# Editing a minibinder against a Thoeris anti-defense 2-like protein

Let's begin with a tyrosine. It sits on a helix of our target, a Thoeris anti-defense 2-like domain-containing protein from Xenorhabdus, and offers both an aromatic ring to lean on and a hydroxyl for hydrogen bonding. Our 64-residue minibinder meets it with side chains from two helices and a loop.

The target: MSEINKPEKTSANQNCFINPDQYKNHDVVAPVGSYPWAIIQLYLGNLMYRNDWDYPNEYIGLVPESGEGDNLPYVIKKRIHNNFEQWQPAQEDMMACDWVMY

The starting binder: QSLYALLGDPIFQQFLEVMKKNEEENPEYSKREREIMEHQAEILAEAILKAKAALAAKKKKKKQ

Co-folded model of the target and the binder:
């Protein structure tokens, strides 16, 4: 009955997005922890997860869609324990600021 | 120029598809949220192009 739910500062995890005006005159740089930054890391061969996922049993990676060769499009697969499925982000994943390298 | 490569990129298309679907299914989707996502699309597009270019350069250099 005394289950502990310890929500950290979730609003801080959701606030890596700055006003669109801040992007106007800057070099385009993916903020660390953002979805674009996580996608860069996936292309570089790293695995990624969100800070509140069940590490180390929950992460995403970029893999070939099938074993047809290296001409095939890559897809993102997510691991959840012993299952690996093609993953499609929700809008909340795309707006998240708590992406971490595995 | 490089935008045409993005049109075929499944990860970028997936991002655009989620944006479009969210707008269609949520009439109260805020203008601010849309502007943030559109800016995210710009950042993501550039990030993907840079990552692909870096990987291509690595493959040419890395002969073993």
């Amino acid at each position: 009955m005394s289950e502990i739910n310890k929500p950290e500062k979730t609003s801080a995890n959701q606030n890596c997005f700055i006003n669109p005006d801040q992007y106007k005159n800057h070099d385009v740089v993916a903020p660390v922890g953002s979805y674009p930054w996580a996608i860069i890391q996936l292309y570089l061969g790293n695995l990624m997860y969100r800070n509140d996922w069940d590490y180390p049993n929950e992460y995403i990676g970029l893999v070939p869609e099938s074993g047809e060769g290296d001409n095939l499009p890559y897809v993102i697969k997510k691991r959840i324990h012993n299952n690996f499925e093609q993953w499609q982000p929700a809008q909340e994943d795309m707006m998240a600021c708590d992406w971490v390298m595995y | 120029q490089s935008l045409y490569a993005l049109l075929g990129d499944p990860i970028f298309q997936q991002f655009l598809e989620v944006m479009k679907k969210n707008e269609e299914e949520n009439p109260e989707y805020s203008k601010r949220e849309r502007e943030i996502m559109e800016h995210q699309a710009e950042i993501l597009a550039e990030a993907i192009l840079k990552a692909k270019a870096a990987l291509a350069a690595k493959k040419k250099k890395k002969k073993q």

That tyrosine is the target's Y43. Every structure and binding effect here is computed, and none has been tested experimentally. We compare each variant with the template, our leading design at that moment.

## F15V, V18L, E33R and I43Q

With F15V, V18L, E33R and I43Q, predicted binding is weaker. The variant cannot be placed reliably, so we reason from the template. There, binder F15 and V18, in helix 2, share the target's M94, while I43, in helix 3, lies against target Y23, V28, A30 and P36. Shrinking the aromatic residue or putting an amide on that nonpolar patch could each be costly.

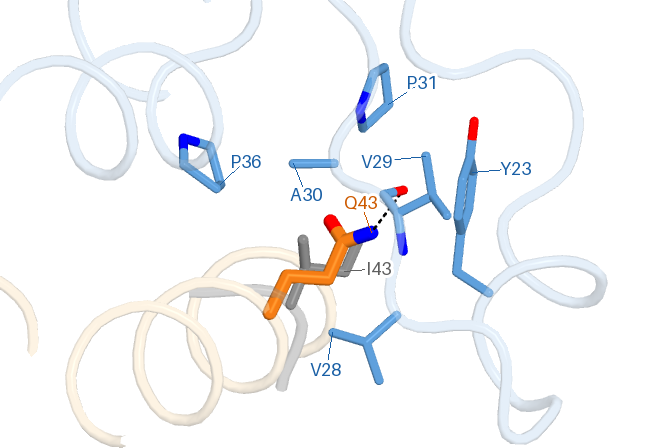
Binder I43Q beside target Y23, V28, A30 and P36, with the old side chain gray, the new one orange and target residues blue. In every panel, a dashed line is a polar contact in that particular model; the text counts only contacts that most of the models share.

## D9E

D9E leaves predicted binding essentially unchanged. This binder loop residue hydrogen-bonds to target Y43 as either aspartate or glutamate, so the loop seems to accommodate the extra methylene. We keep the template.

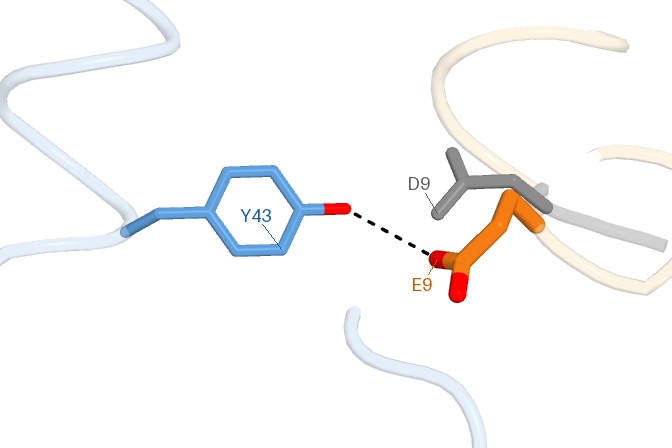
Binder D9E beside target Y43.

## D9W, N22L and H39M

Combine D9W, N22L and H39M, and predicted binding is much weaker, with no dependable model of the complex. In the template, binder D9 and N22 hydrogen-bond to target Y43 and Q91, respectively, and H39 touches target P20 and Y23. Hydrophobic replacements plausibly sacrifice those bonds, though we cannot single out one edit.

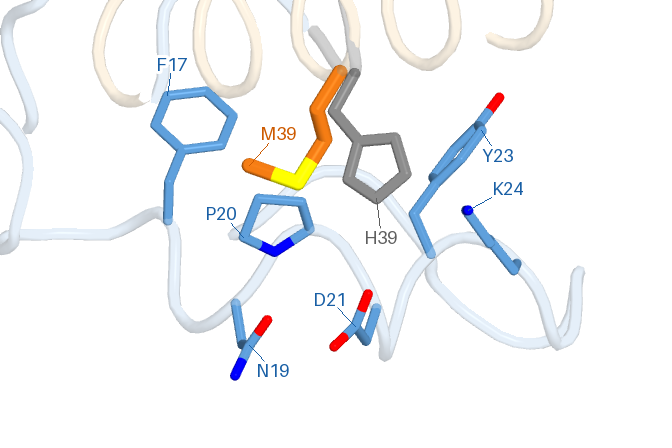
Binder H39M near target P20 and Y23.

## I11T, I43V and L55P

I11T, I43V and L55P give weaker predicted binding. Binder I11 nestles among target I39, Y43, L62 and I76; threonine hydrogen-bonds to Y43 but otherwise retains only I76. Binder V43 trades target Y23 for I18. Proline, a poor fit for helices, loses binder L55's contact with target Y43. The new hydrogen bond may not repay the lost packing.

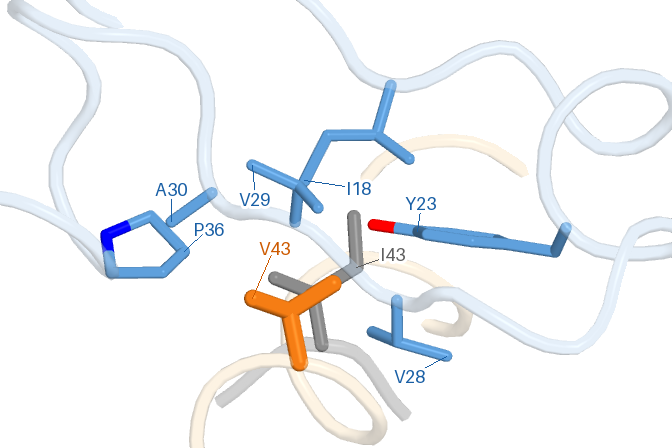
Binder I43V among target I18, Y23, V28, A30 and P36.

## Q14S, Q40F and A51W

Predicted binding also weakens with Q14S, Q40F and A51W. Binder Q14 and Q40 hydrogen-bond to the target backbone at W87 and M94, respectively. Serine is apparently too short, phenylalanine has no polar group, and both bonds vanish. Binder W51 gains target Y74 and a bond to Y43's backbone, but binder I11 and L55 each lose a contact.

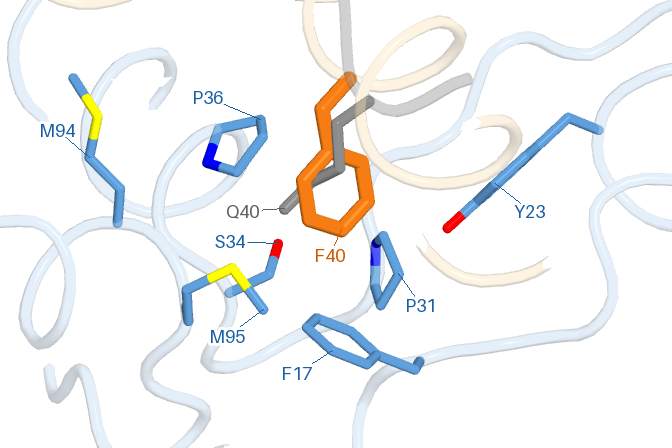
Binder Q40F near target F17, P36 and M94.

## P10K, E33R and H39Q

P10K, E33R and H39Q make little difference to predicted binding. Binder K10 forms a salt bridge with target E65, R33 grazes target Q91 and M95, and Q39 keeps target P20 while losing Y23. Notice that a new salt bridge need not bring a net gain. The template stands.

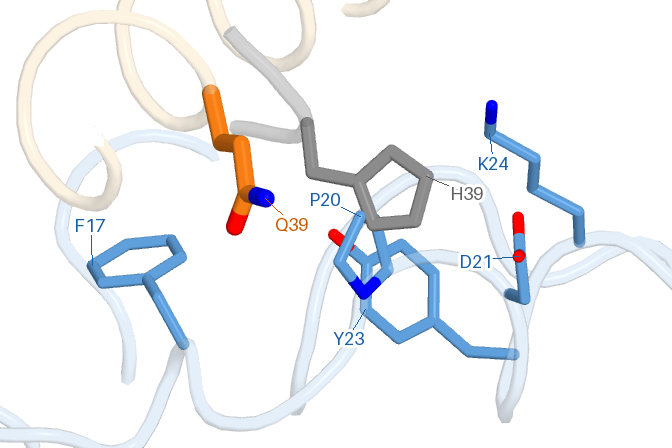
Binder H39Q near target P20 and Y23.

## E33D, Q40R and L44S

For E33D, Q40R and L44S, predicted binding is far weaker, and the binder's placement is uncertain. In the template, binder Q40 and L44 both rest against target P36, with L44 also reaching target I39. A bulky charge and a small hydroxyl probably suit this nonpolar surface poorly.

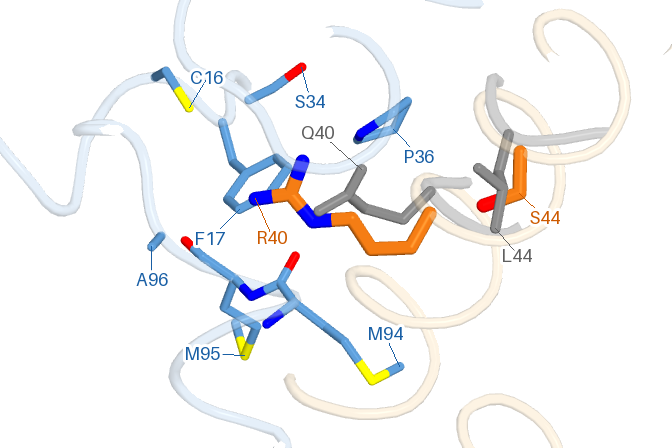
Binder Q40R and L44S near target F17, P36 and M94, with the variant superimposed on the template's pose.

## F15L, E33F, L44K and E46G

F15L, E33F, L44K and E46G weaken predicted binding sharply. Again we have no trustworthy complex. Leucine removes the binder ring that meets target Y35 and M94, lysine brings charge toward target P36 and I39, and glycine may loosen helix 3. Any of these could contribute.

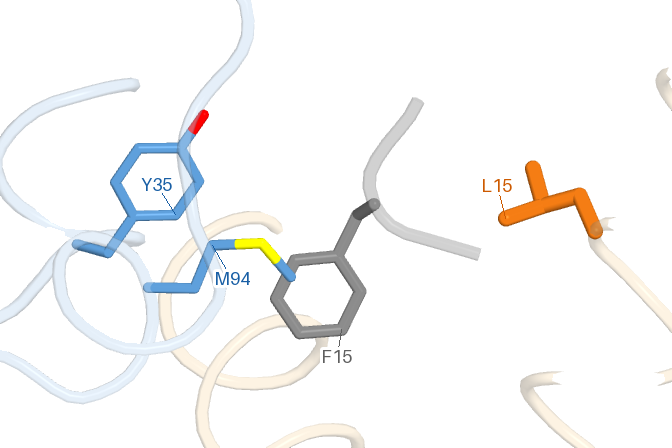
Binder F15L beside target Y35 and M94, with the variant overlaid on the template's pose.

## N22V, E33S and I48L

With N22V, E33S and I48L, predicted binding holds about level, so the template stays. Binder V22 still touches target Q91 without the hydrogen bond, suggesting that bond is dispensable. Binder position 33 remains out of contact, and L48 meets target Y43 as isoleucine did.

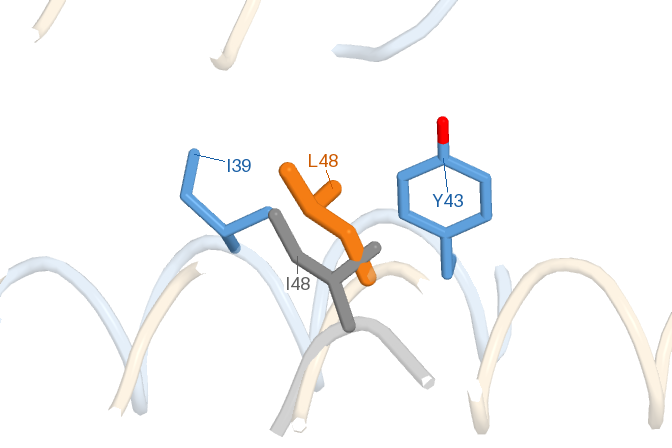
Binder I48L near target I39 and Y43.

## I11A, Y29D and I48M

I11A, Y29D and I48M lead to weaker predicted binding. The model cannot settle the binder's position, but alanine would presumably underfill I11's hydrophobic pocket on the target. Aspartate also removes the binder loop's ring from beside target Q91, so the blame may be shared.

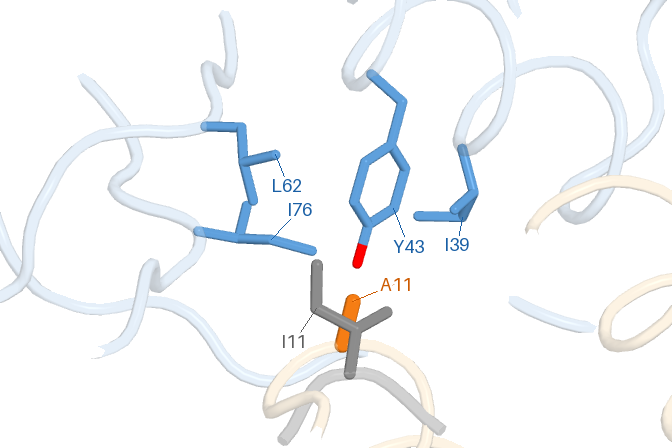
Binder I11A among target I39, Y43, L62 and I76.

## A51V

A51V strengthens predicted binding. In binder helix 3, alanine touches only target Y43, whereas valine reaches target I40 and L44 too. Binder I48 also picks up target I39, though V18 and H39 each shed a contact. Here we can credit a single edit, which probably fills spare hydrophobic space. This becomes our template.

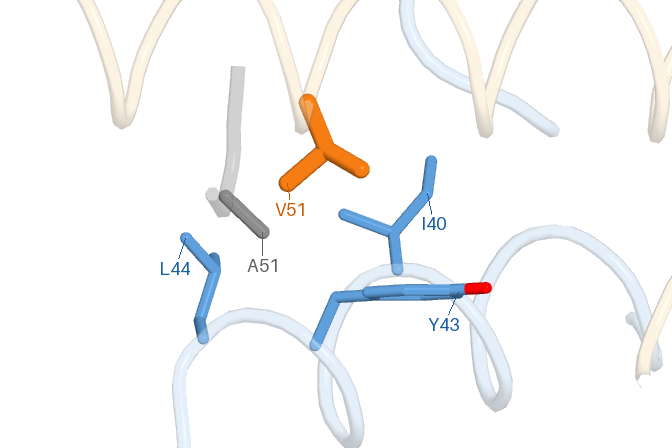
Binder A51V against target I40, Y43 and L44.

## Q13K, H39N and E46I

Add Q13K, H39N and E46I, and predicted binding is stronger. Binder position 13 stays clear of the target, while N39 keeps target P20 and gives up I18. Binder E46 has no lasting contact in this template, but isoleucine meets target K24, perhaps along its hydrocarbon stem. That could explain the gain, though no variant isolates it. All three edits carry forward.

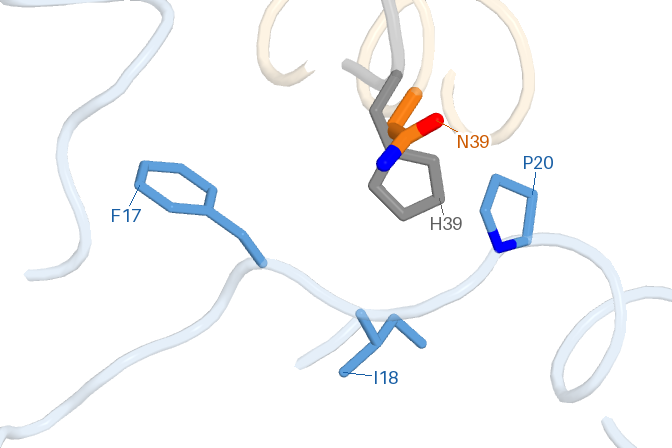
Binder H39N near target F17, I18 and P20.

## P10W, F15I and Q40F

Predicted binding is much weaker with P10W, F15I and Q40F. No reliable arrangement emerges. Binder P10 only brushes target Y74 in the template, but the other edits remove F15's ring and Q40's capacity to bond with the backbone of target M94. Both positions also change in earlier unfavorable variants, always alongside other edits.

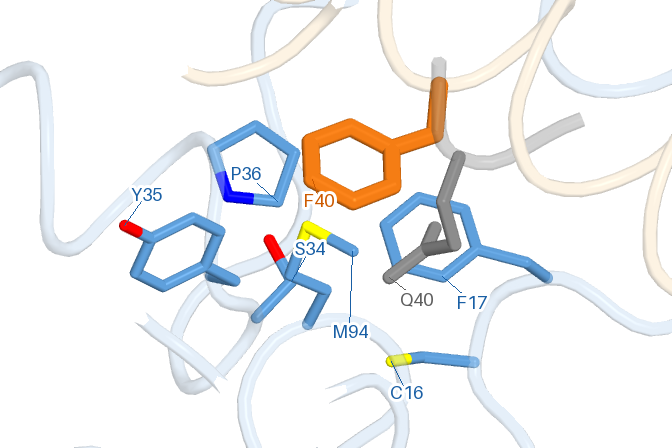
Binder Q40F near target F17, P36 and M94.

## V18H, E33T, I43L and L55E

V18H, E33T, I43L and L55E produce far weaker predicted binding. Binder H18 gains a hydrogen bond to the backbone of target P89, and T33 meets target M95. But binder L43 loses target I18, P20 and Y23 while gaining P31. Binder I48, K52 and the new E55 all lose target Y43, and V51 loses target L44. Helix 3 seems to sit less snugly.

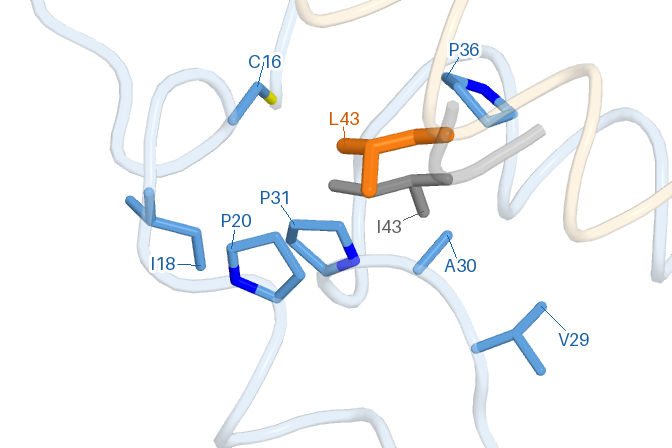
Binder I43L near target I18, P20, P31 and P36.

## K21R, R34K, E42V and I43V

K21R, R34K, E42V and I43V yield stronger predicted binding. Binder R21 skims target Q88, K34 stays off the interface, and V42 replaces a charge beside target P20. Binder V43 gives up target Y23 for V28 and A30. Farther along, binder I46 now reaches target N25 and V28, and K50 meets H26, suggesting a closer fit. I43V appears in a weaker variant too, so we credit the combination, which becomes the template.

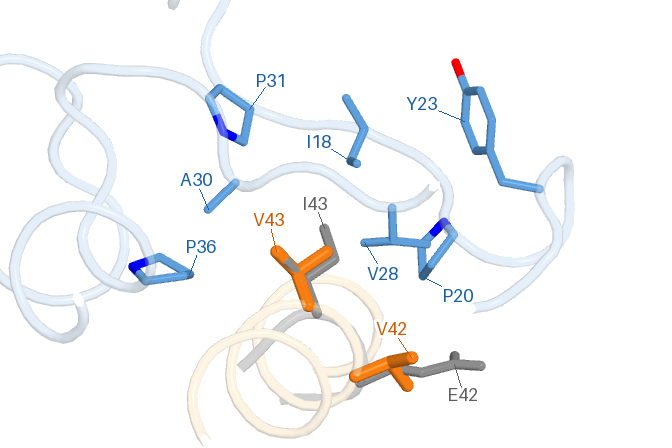
Binder I43V and E42V near target I18, P20, V28, A30 and P36.

## L49I

L49I leaves predicted binding about where it is. Neither side chain at this helix 3 position engages the target, and we retain leucine.

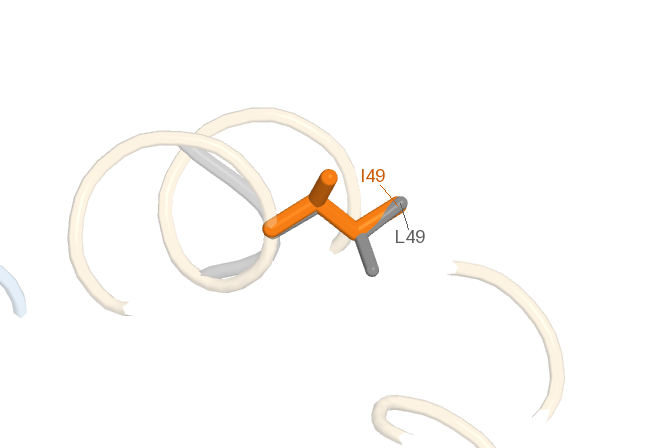
Binder L49I, with no target residue close enough to draw.

## The resulting design

Our best design carries Q13K, K21R, R34K, H39N, E42V, I43V, E46I and A51V. Its predicted binding is much stronger than the starting binder's, and its interface is modeled with confidence.

Its sequence: QSLYALLGDPIFKQFLEVMKRNEEENPEYSKREKEIMENQAVVLAIAILKVKAALAAKKKKKKQ

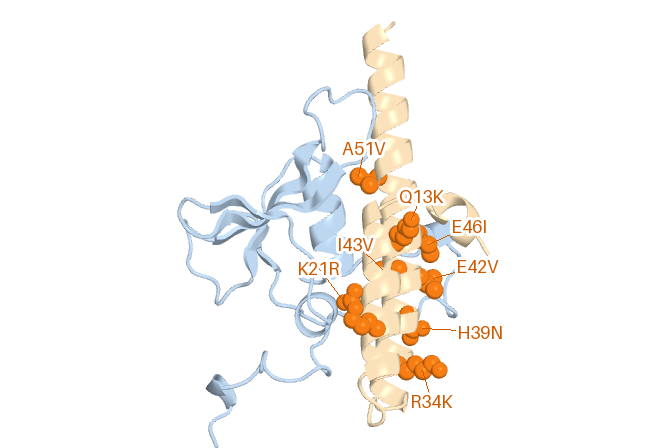
The final complex, with the target pale blue, the binder pale orange and side chains that differ from the start as orange spheres.

## What this target wants

Return to target Y43. The predictions favor surrounding it with hydrophobic side chains at binder positions 11, 48, 51 and 55, plus an acidic hydrogen-bond partner at 9. Valine at 51 has the clearest support, since most other evidence comes from grouped edits.

They also favor binder F15 against target Y35 and M94, L44 against target P36 and I39, and glutamines at binder 14 and 40 to reach the target backbone. Branched nonpolar residues at binder 42, 43 and 46 suit the target surface around P20 and V28, where binder K50 adds backbone hydrogen bonds.

The predictions argue against shrinking binder I11 or F15, putting polar or charged groups at 43, 44 or 55, and giving up either glutamine, even when a variant offers a new hydrogen bond elsewhere.